# Side-chain changes in a nanobody against a Puppervirus protein

The target is the helix-turn-helix DNA binding domain protein from Puppervirus.

Target sequence: MTPPRARTTDPETSHFAAPDNPTRLAQRLALLRAYRGSSRPLCDADAAARAGLTSEDGAWKRCSDLRAEGLVEFVLDSHGHALKVGGPRGRLVRISRITAAGRAYLRGR

Starting nanobody, numbered sequentially along its chain: QVQLVESGGGLVQAGGSLRLSCVVSGSISSKYAIGWYRQAPGKQRELVAAIFSSGFIDYVDSVKGRFTISKDNAKKTVYLQMNSLKPEDTADYFCNLGGLGGTESEVWGQGTQVTVSS

This is the structural model for those sequences.
């Protein structure tokens, strides 16, 4: 099981950080806006870069959360499997796009 | 296929409470975002609170500490408990189930009016 969001305030230096929910909320919104603002599907790394998030922010986990919630979805190939494309470091990566649910959520936010 | 029916709106004095209900009929994905939105006359529809299948909850700042969103899975109902109501909370309140895979269609309920008198 993935640790709950409360863990983001556990480090000894956490007194300068916003409460867990506001920080995660900000990261989630930035990623969603990155997906919405892109004319092309994005891999997690490109979405994170556009959102101004680093690997230390746990961006891949936030992208995974958004997919688990139905706000973002993997692009599928013609056989129904997650499409893999050449990524930033030459690895094959999966790409995602914002869903209608994600767009609706952002419109109301 | 999926329908949302809101209830619980009405006229209440400032400082009062109401509980809105959104009953979901039909089958929904295990991945979901269910939200309460509101629209006052002449304004755009805005998010009030959302609950996600992950358990994450988002409240807009103007309702934090006053409103509580919750879900009863057995009853397939999403609630919005509204306490300490203010005149600026006056609006038509809508339940939304966004994205069920496939289409861009959201599912909206018909709305329930909340009027808070000063």
């Amino acid at each position: 099981m993935t640790p709950p969001r409360a863990r983001t305030t556990d480090p000894e230096t956490s007194h300068f950080a916003a409460p867990d929910n506001p920080t995660r909320l900000a990261q989630r919104l930035a990623l969603l806006r990155a997906y919405r603002g892109s004319s092309r599907p994005l891999c997690d790394a490109d979405a994170a870069a556009r959102a101004g998030l680093t690997s230390e922010d746990g961006a891949w986990k936030r992208c995974s959360d958004l997919r688990a919630e139905g706000l973002v979805e993997f692009v599928l190939d013609s056989h129904g499997h997650a499409l893999k494309v050449g990524g930033p470091r030459g690895r094959l990566v999966r790409i995602s796009r914002i869903t209608a649910a994600g767009r609706a959520y952002l419109r109301g936010r | 296929q999926v329908q949302l029916v809101e209830s619980g709106g009405g006229l209440v004095q400032a400082g009062g409470s109401l509980r809105l209900s959104c009953v979901v009929s039909g089958s929904i994905s295990s991945k979901y975002a269910i939200g309460w939105y509101r629209q006052a006359p002449g304004k755009q529809r805005e998010l009030v609170a959302a609950i996600f299948s992950s358990g994450f909850i988002d409240y807009v700042d103007s309702v934090k500490g006053r409103f509580t969103i919750s879900k009863d899975n057995a009853k397939k109902t999403v609630y919005l408990q509204m306490n300490s109501l203010k005149p600026e909370d006056t609006a038509d309140y809508f339940c939304n189930l966004g994205g069920l895979g496939g289409t861009e269609s959201e599912v909206w309920g018909q709305g329930t009016q909340v009027t808070v008198s000063s």

All structures and binding outcomes here are computed predictions, and none comes from an assay.

## 1. G98L/S105R

With G98L/S105R, the binder is predicted to grip the target better than the starting design does. In CDR3, G98 only grazes target A101, whereas leucine packs against target A104 and Y105. Binder position 105 makes no steady contact as serine or arginine. The pose shifts, bringing binder I57 against target A18. Leucine's added nonpolar surface is the likelier cause of the gain, though neither change is tried alone. This mutant becomes the parent.

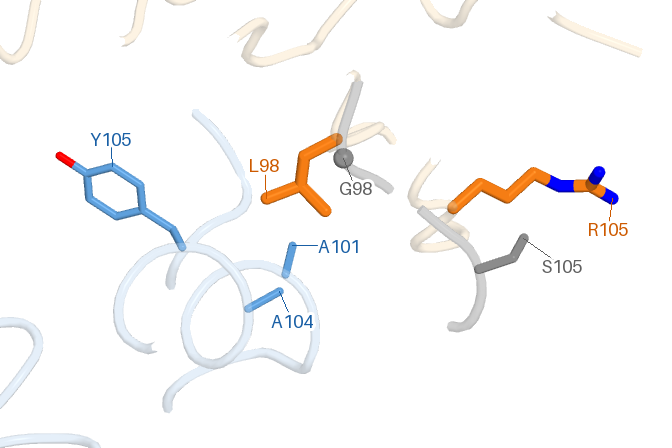
G98L/S105R near target A101, A104 and Y105, with the old binder laid onto the new pose, old side chains gray, new ones orange and target residues blue. Each close-up shows one of several predicted models, with close polar atoms joined by dashes; a bond that most other predictions lack is treated as absent in the text.

## 2. D58Q/E104V

With D58Q/E104V installed, the nanobody is expected to prove a far inferior binder. In the parent, D58 of CDR2 touches target L25, hydrogen-bonds to target Y105 and forms a salt bridge with target R109, while E104 of CDR3 has no steady partner. The mutant cannot be placed reliably. Losing the aspartate's charge is a plausible cause, although the two changes are not separated.

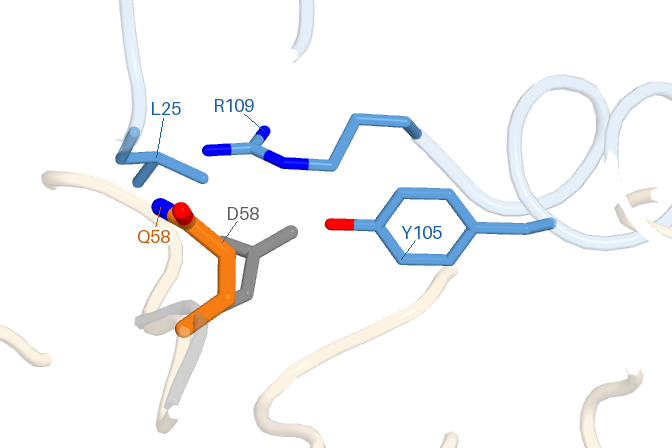
D58Q laid onto the parent's pose, beside target L25, Y105 and R109.

## 3. F56Y

Predicted affinity for the F56Y mutant goes down sharply. The parent's F56, in CDR2, lies against R24, L25 and R28 on a target helix, but with tyrosine no dependable pose emerges. Only a hydroxyl is added, which suggests that the site lacks either room or a hydrogen-bonding partner for it.

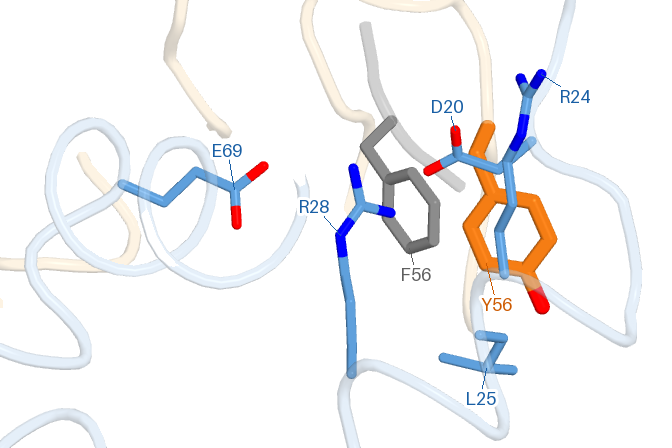
F56Y with target D20, R24, L25, R28 and E69.

## 4. F56L/L98V

F56L/L98V is a large loss for predicted binding. It removes the ring that rests on target R24, L25 and R28, and shortens the side chain that reaches target A104 and Y105. The binding mode becomes uncertain. Both replacements are nonpolar, so size and shape probably matter at one or both positions.

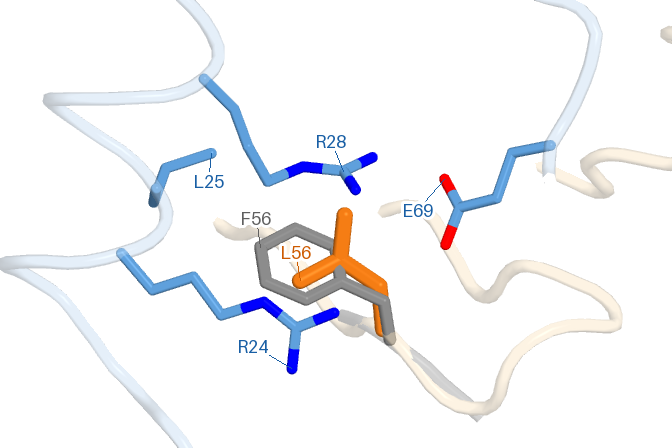
F56L laid onto the parent's pose, near target R24, L25, R28 and E69.

## 5. E104F

The E104F mutant is computed to bind more strongly than the parent. Glutamate at this CDR3 position makes no lasting contact, but phenylalanine settles against target A100, A101 and A104. These alanines offer a low, nonpolar helix face, which a flat ring appears well suited to cover. E104F is carried forward.

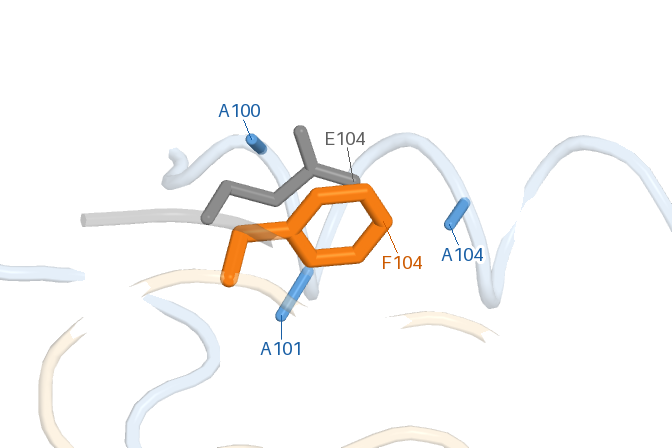
E104F with target A100, A101 and A104.

## 6. F56Y/L98F

With F56Y/L98F, the modelled binder grips the target far worse. The parent sets F56 on target R24, L25 and R28, and L98 on target A104 and Y105; the mutant finds no convincing placement. Since F56Y was already damaging alone, the result says little about phenylalanine at binder position 98.

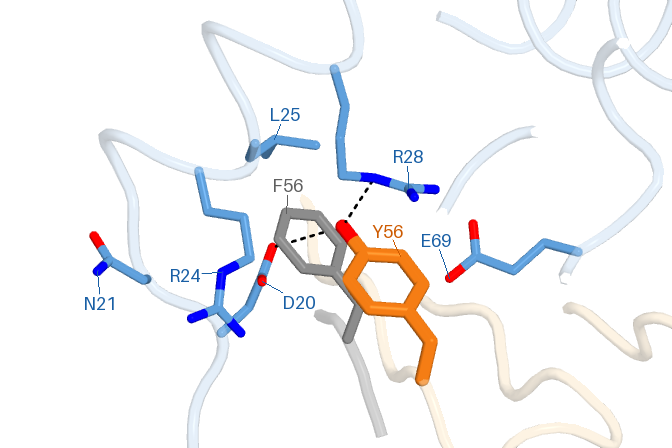
F56Y among target D20, N21, R24, L25, R28 and E69.

## 7. F56R

With F56R installed, the nanobody is predicted to be a much poorer binder. Its position on the target is no longer well defined. Arginine would replace the ring's packing with a positive charge near target R24 and R28, so repulsion may compound the loss of fit.

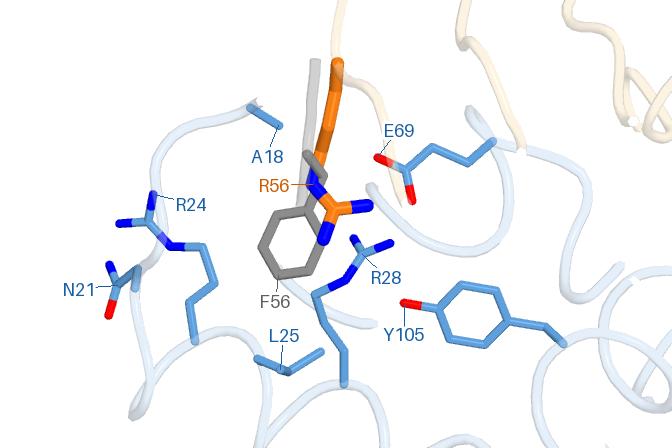
F56R with surrounding target residues, including R24, L25, R28 and E69.

## 8. K31I/A33M

Predicted affinity for the K31I/A33M mutant goes up. In CDR1, K31 gives up a hydrogen bond to the backbone of target A68, and isoleucine finds no steady partner. Methionine, however, reaches target Y105, where A33 had no stable contact. As the pose shifts, binder Y32 meets target E69, G70 and A101, while binder I57 leaves target A18 and binder F104 leaves target A104.

A flexible methionine suits an aromatic neighbor and may drive the gain, but its share is not isolated. Both changes enter the parent.

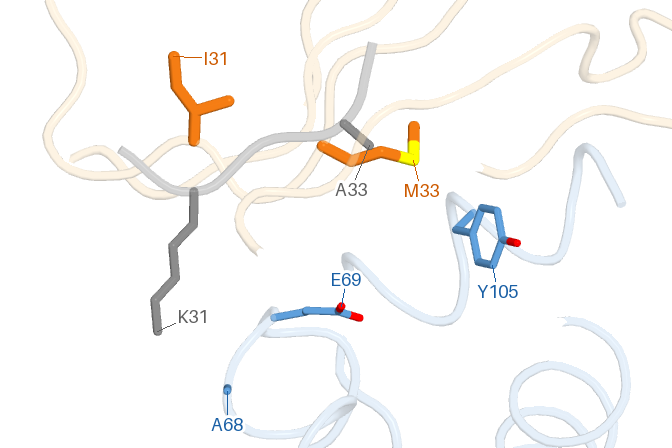
K31I/A33M with target A68, E69 and Y105.

## 9. M33A/L98G

M33A/L98G is a heavy loss for computed binding. In the parent, both residues press on target Y105, and L98 also covers target A101 and A104. With these reversions the binder adopts a different pose, with A33 against target E69 and G98 merely brushing target A68, E69 and G70. Nonpolar bulk around target Y105 seems to help hold the parent's orientation.

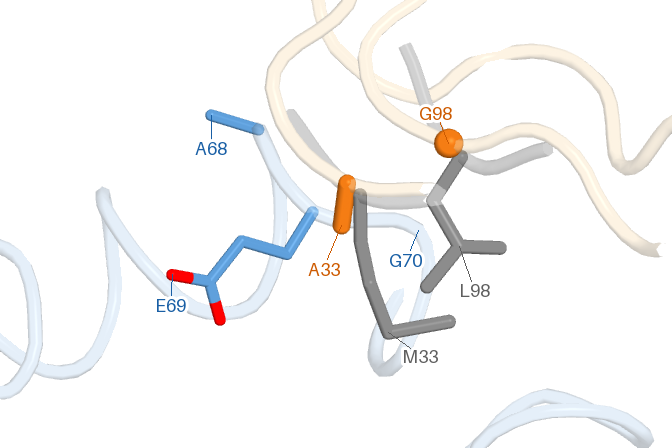
M33A/L98G near target A68, E69 and G70, with the old binder laid onto the new pose.

## 10. G102P

The G102P mutant is predicted to bind far more weakly than the parent. Neither residue at this CDR3 position touches the target steadily, so contacts do not explain the result. Proline restricts the backbone and may exclude a loop shape that glycine allows.

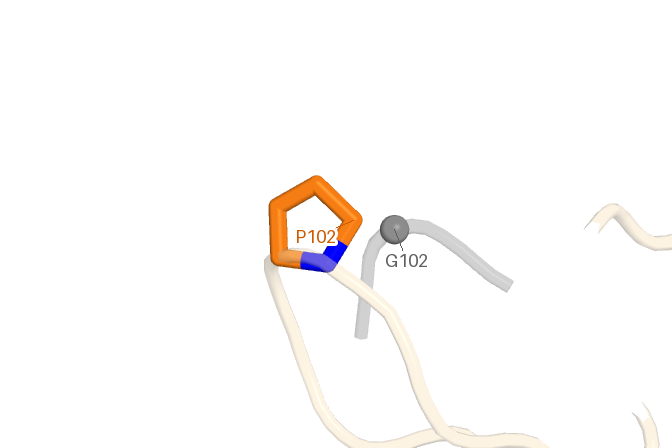
G102P, with no target residue close enough to be drawn.

## 11. F56W/F104V

With F56W/F104V, the binder is expected to grip the target much worse. No trustworthy pose is found. Tryptophan may be too large for the place F56 occupies on target R24, L25 and R28, and valine may be too short to replace F104 on target A100 and A101. Either change could be responsible.

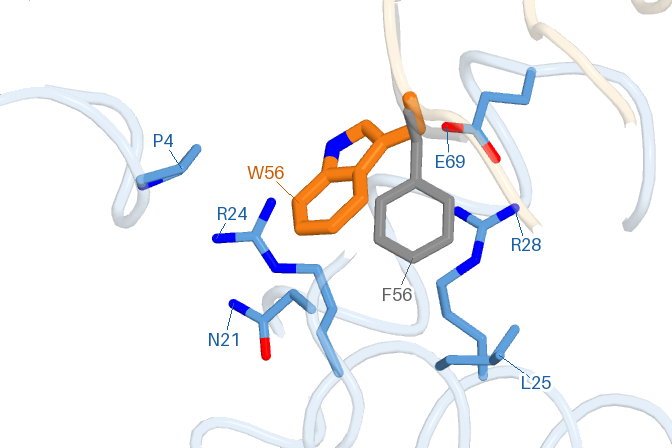
F56W laid onto the parent's pose, near target residues including R24, L25 and R28.

## 12. L98H/G99S

With L98H/G99S installed, the nanobody is modelled as a far inferior binder. The parent's L98 lies on target A101, A104 and Y105, while its G99 makes no steady contact. The mutant's placement is unresolved. A polar histidine may suit this largely nonpolar patch poorly, and serine may also limit the flexibility of CDR3.

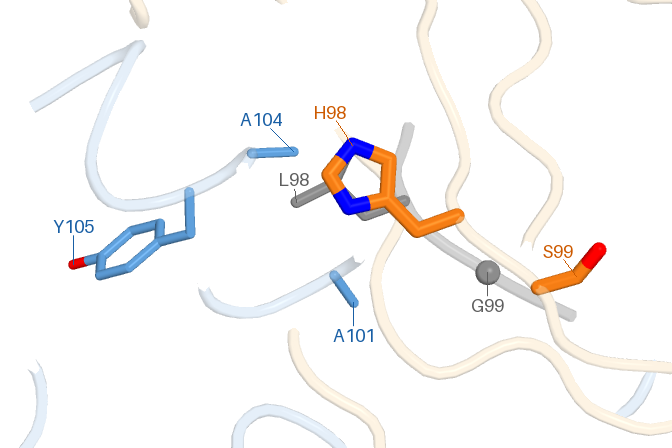
L98H/G99S with target A101, A104 and Y105.

## 13. F56I/L98F

Predicted affinity for the F56I/L98F mutant falls steeply. A branched chain replaces the ring on target R24, L25 and R28, and a ring replaces the leucine on target A101, A104 and Y105. No reliable complex results. This fits a need for phenylalanine at binder position 56, although crowding from L98F cannot be excluded.

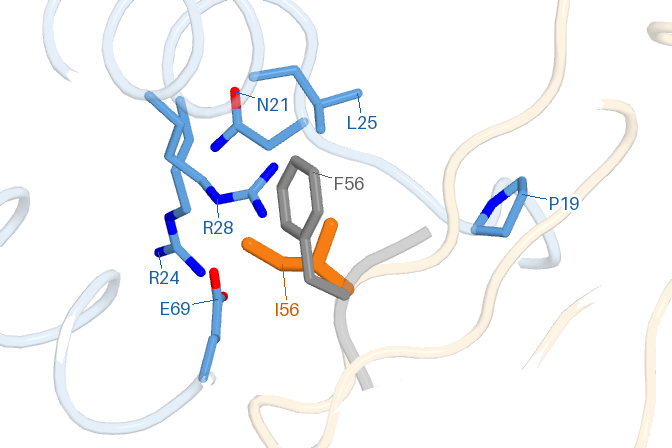
F56I among target P19, N21, R24, L25, R28 and E69.

## 14. Y32A/Y59L

Y32A/Y59L is a gain for predicted binding. In CDR1, Y32 rests on target E69, G70 and A101, whereas alanine only skims target E69, L71 and A101. In CDR2, Y59 packs against target D20 and makes a backbone hydrogen bond with target R109, whereas leucine hardly reaches either. These thinner contacts do not explain the improvement, though smaller side chains might let neighboring residues settle better. Both changes are carried forward.

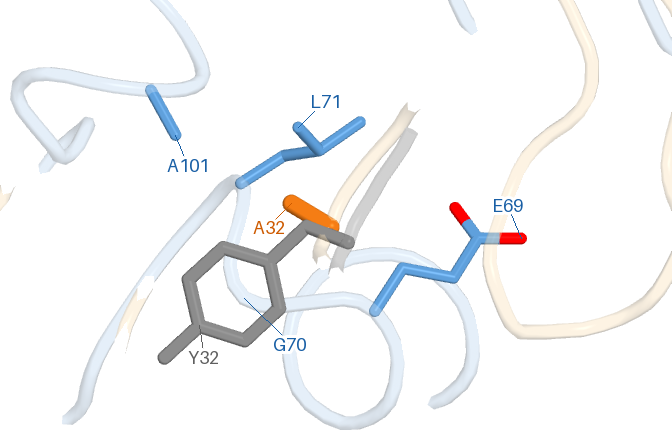
Y32A with target E69, G70, L71 and A101.

## 15. L100F

The L100F mutant is computed to bind about as strongly as the parent. In CDR3, L100 touches target G70. Phenylalanine keeps that contact and adds target E69, while binder F104 regains target A104. The extra contact brings no clear benefit, and the parent keeps its leucine.

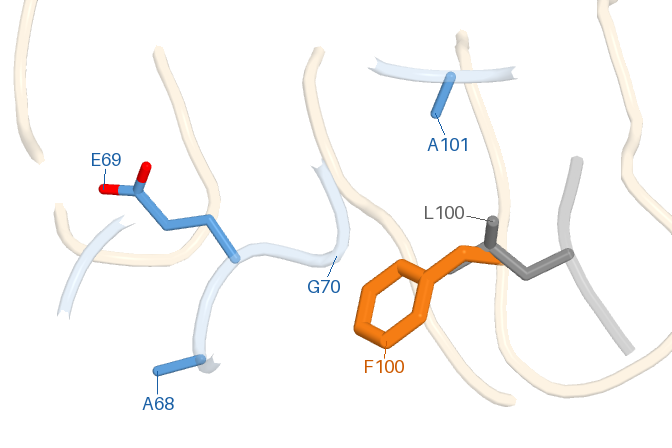
L100F with target A68, E69, G70 and A101.

## 16. M33F/F52E

With M33F/F52E, the binder is predicted to grip the target far worse. In the parent, M33 leans on target Y105, and F52 of CDR2 lies against target E69, L71 and Y105. The mutant has no well-supported pose. Glutamate would remove aromatic packing and put a negative charge beside target E69, a likely penalty, though a rigid ring at binder position 33 may also fit badly.

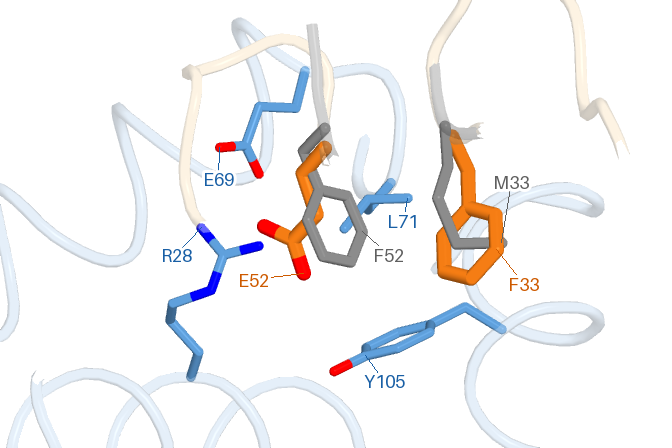
M33F/F52E laid onto the parent's pose, near target R28, E69, L71 and Y105.

## The resulting design and what the target favors

The best design overall is mutant 14, which carries K31I/Y32A/A33M/Y59L/G98L/E104F/S105R and is predicted to bind far better than the starting nanobody.

Final sequence: QVQLVESGGGLVQAGGSLRLSCVVSGSISSIAMIGWYRQAPGKQRELVAAIFSSGFIDLVDSVKGRFTISKDNAKKTVYLQMNSLKPEDTADYFCNLLGLGGTFREVWGQGTQVTVSS

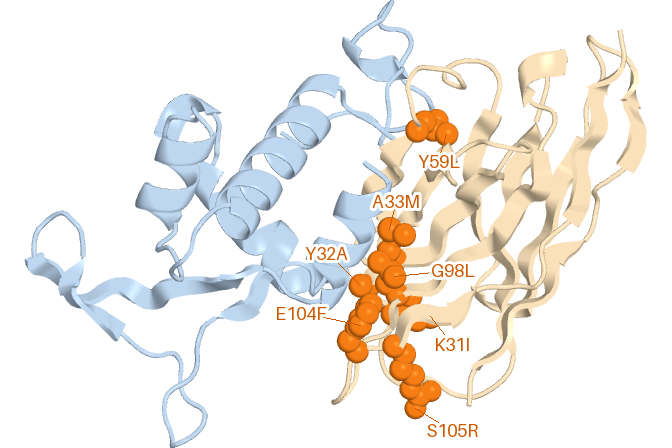
The whole final complex, with the target pale blue, the binder pale orange and side chains that differ from the start as orange spheres.

The predictions favor nonpolar cover for target Y105 and the alanines on its helix. Binder M33, F52 and L98 surround that tyrosine, and binder F104, beneficial as a single change, covers target A100 and A101. Against target R24, L25 and R28, they favor phenylalanine at binder position 56. Every mutant that replaces it fares far worse, although only tyrosine and arginine are tried alone.

Polar partners complete the modelled interface. Binder D58 pairs with target Y105 and R109, and binder S54 hydrogen-bonds to target E69. Binder K64 and E106 form salt bridges with target D20 and R107, respectively. Of these binder residues only D58 is varied, and the result suggests keeping its charge.

In the binder, the predictions argue against replacing F56 or putting proline at position 102. Less directly, through paired changes, they disfavor an acid at 52 and a small or polar residue at 98. Added bulk is not favored everywhere: position 100 gains nothing clear from a ring, and positions 32 and 59 together do better with smaller side chains.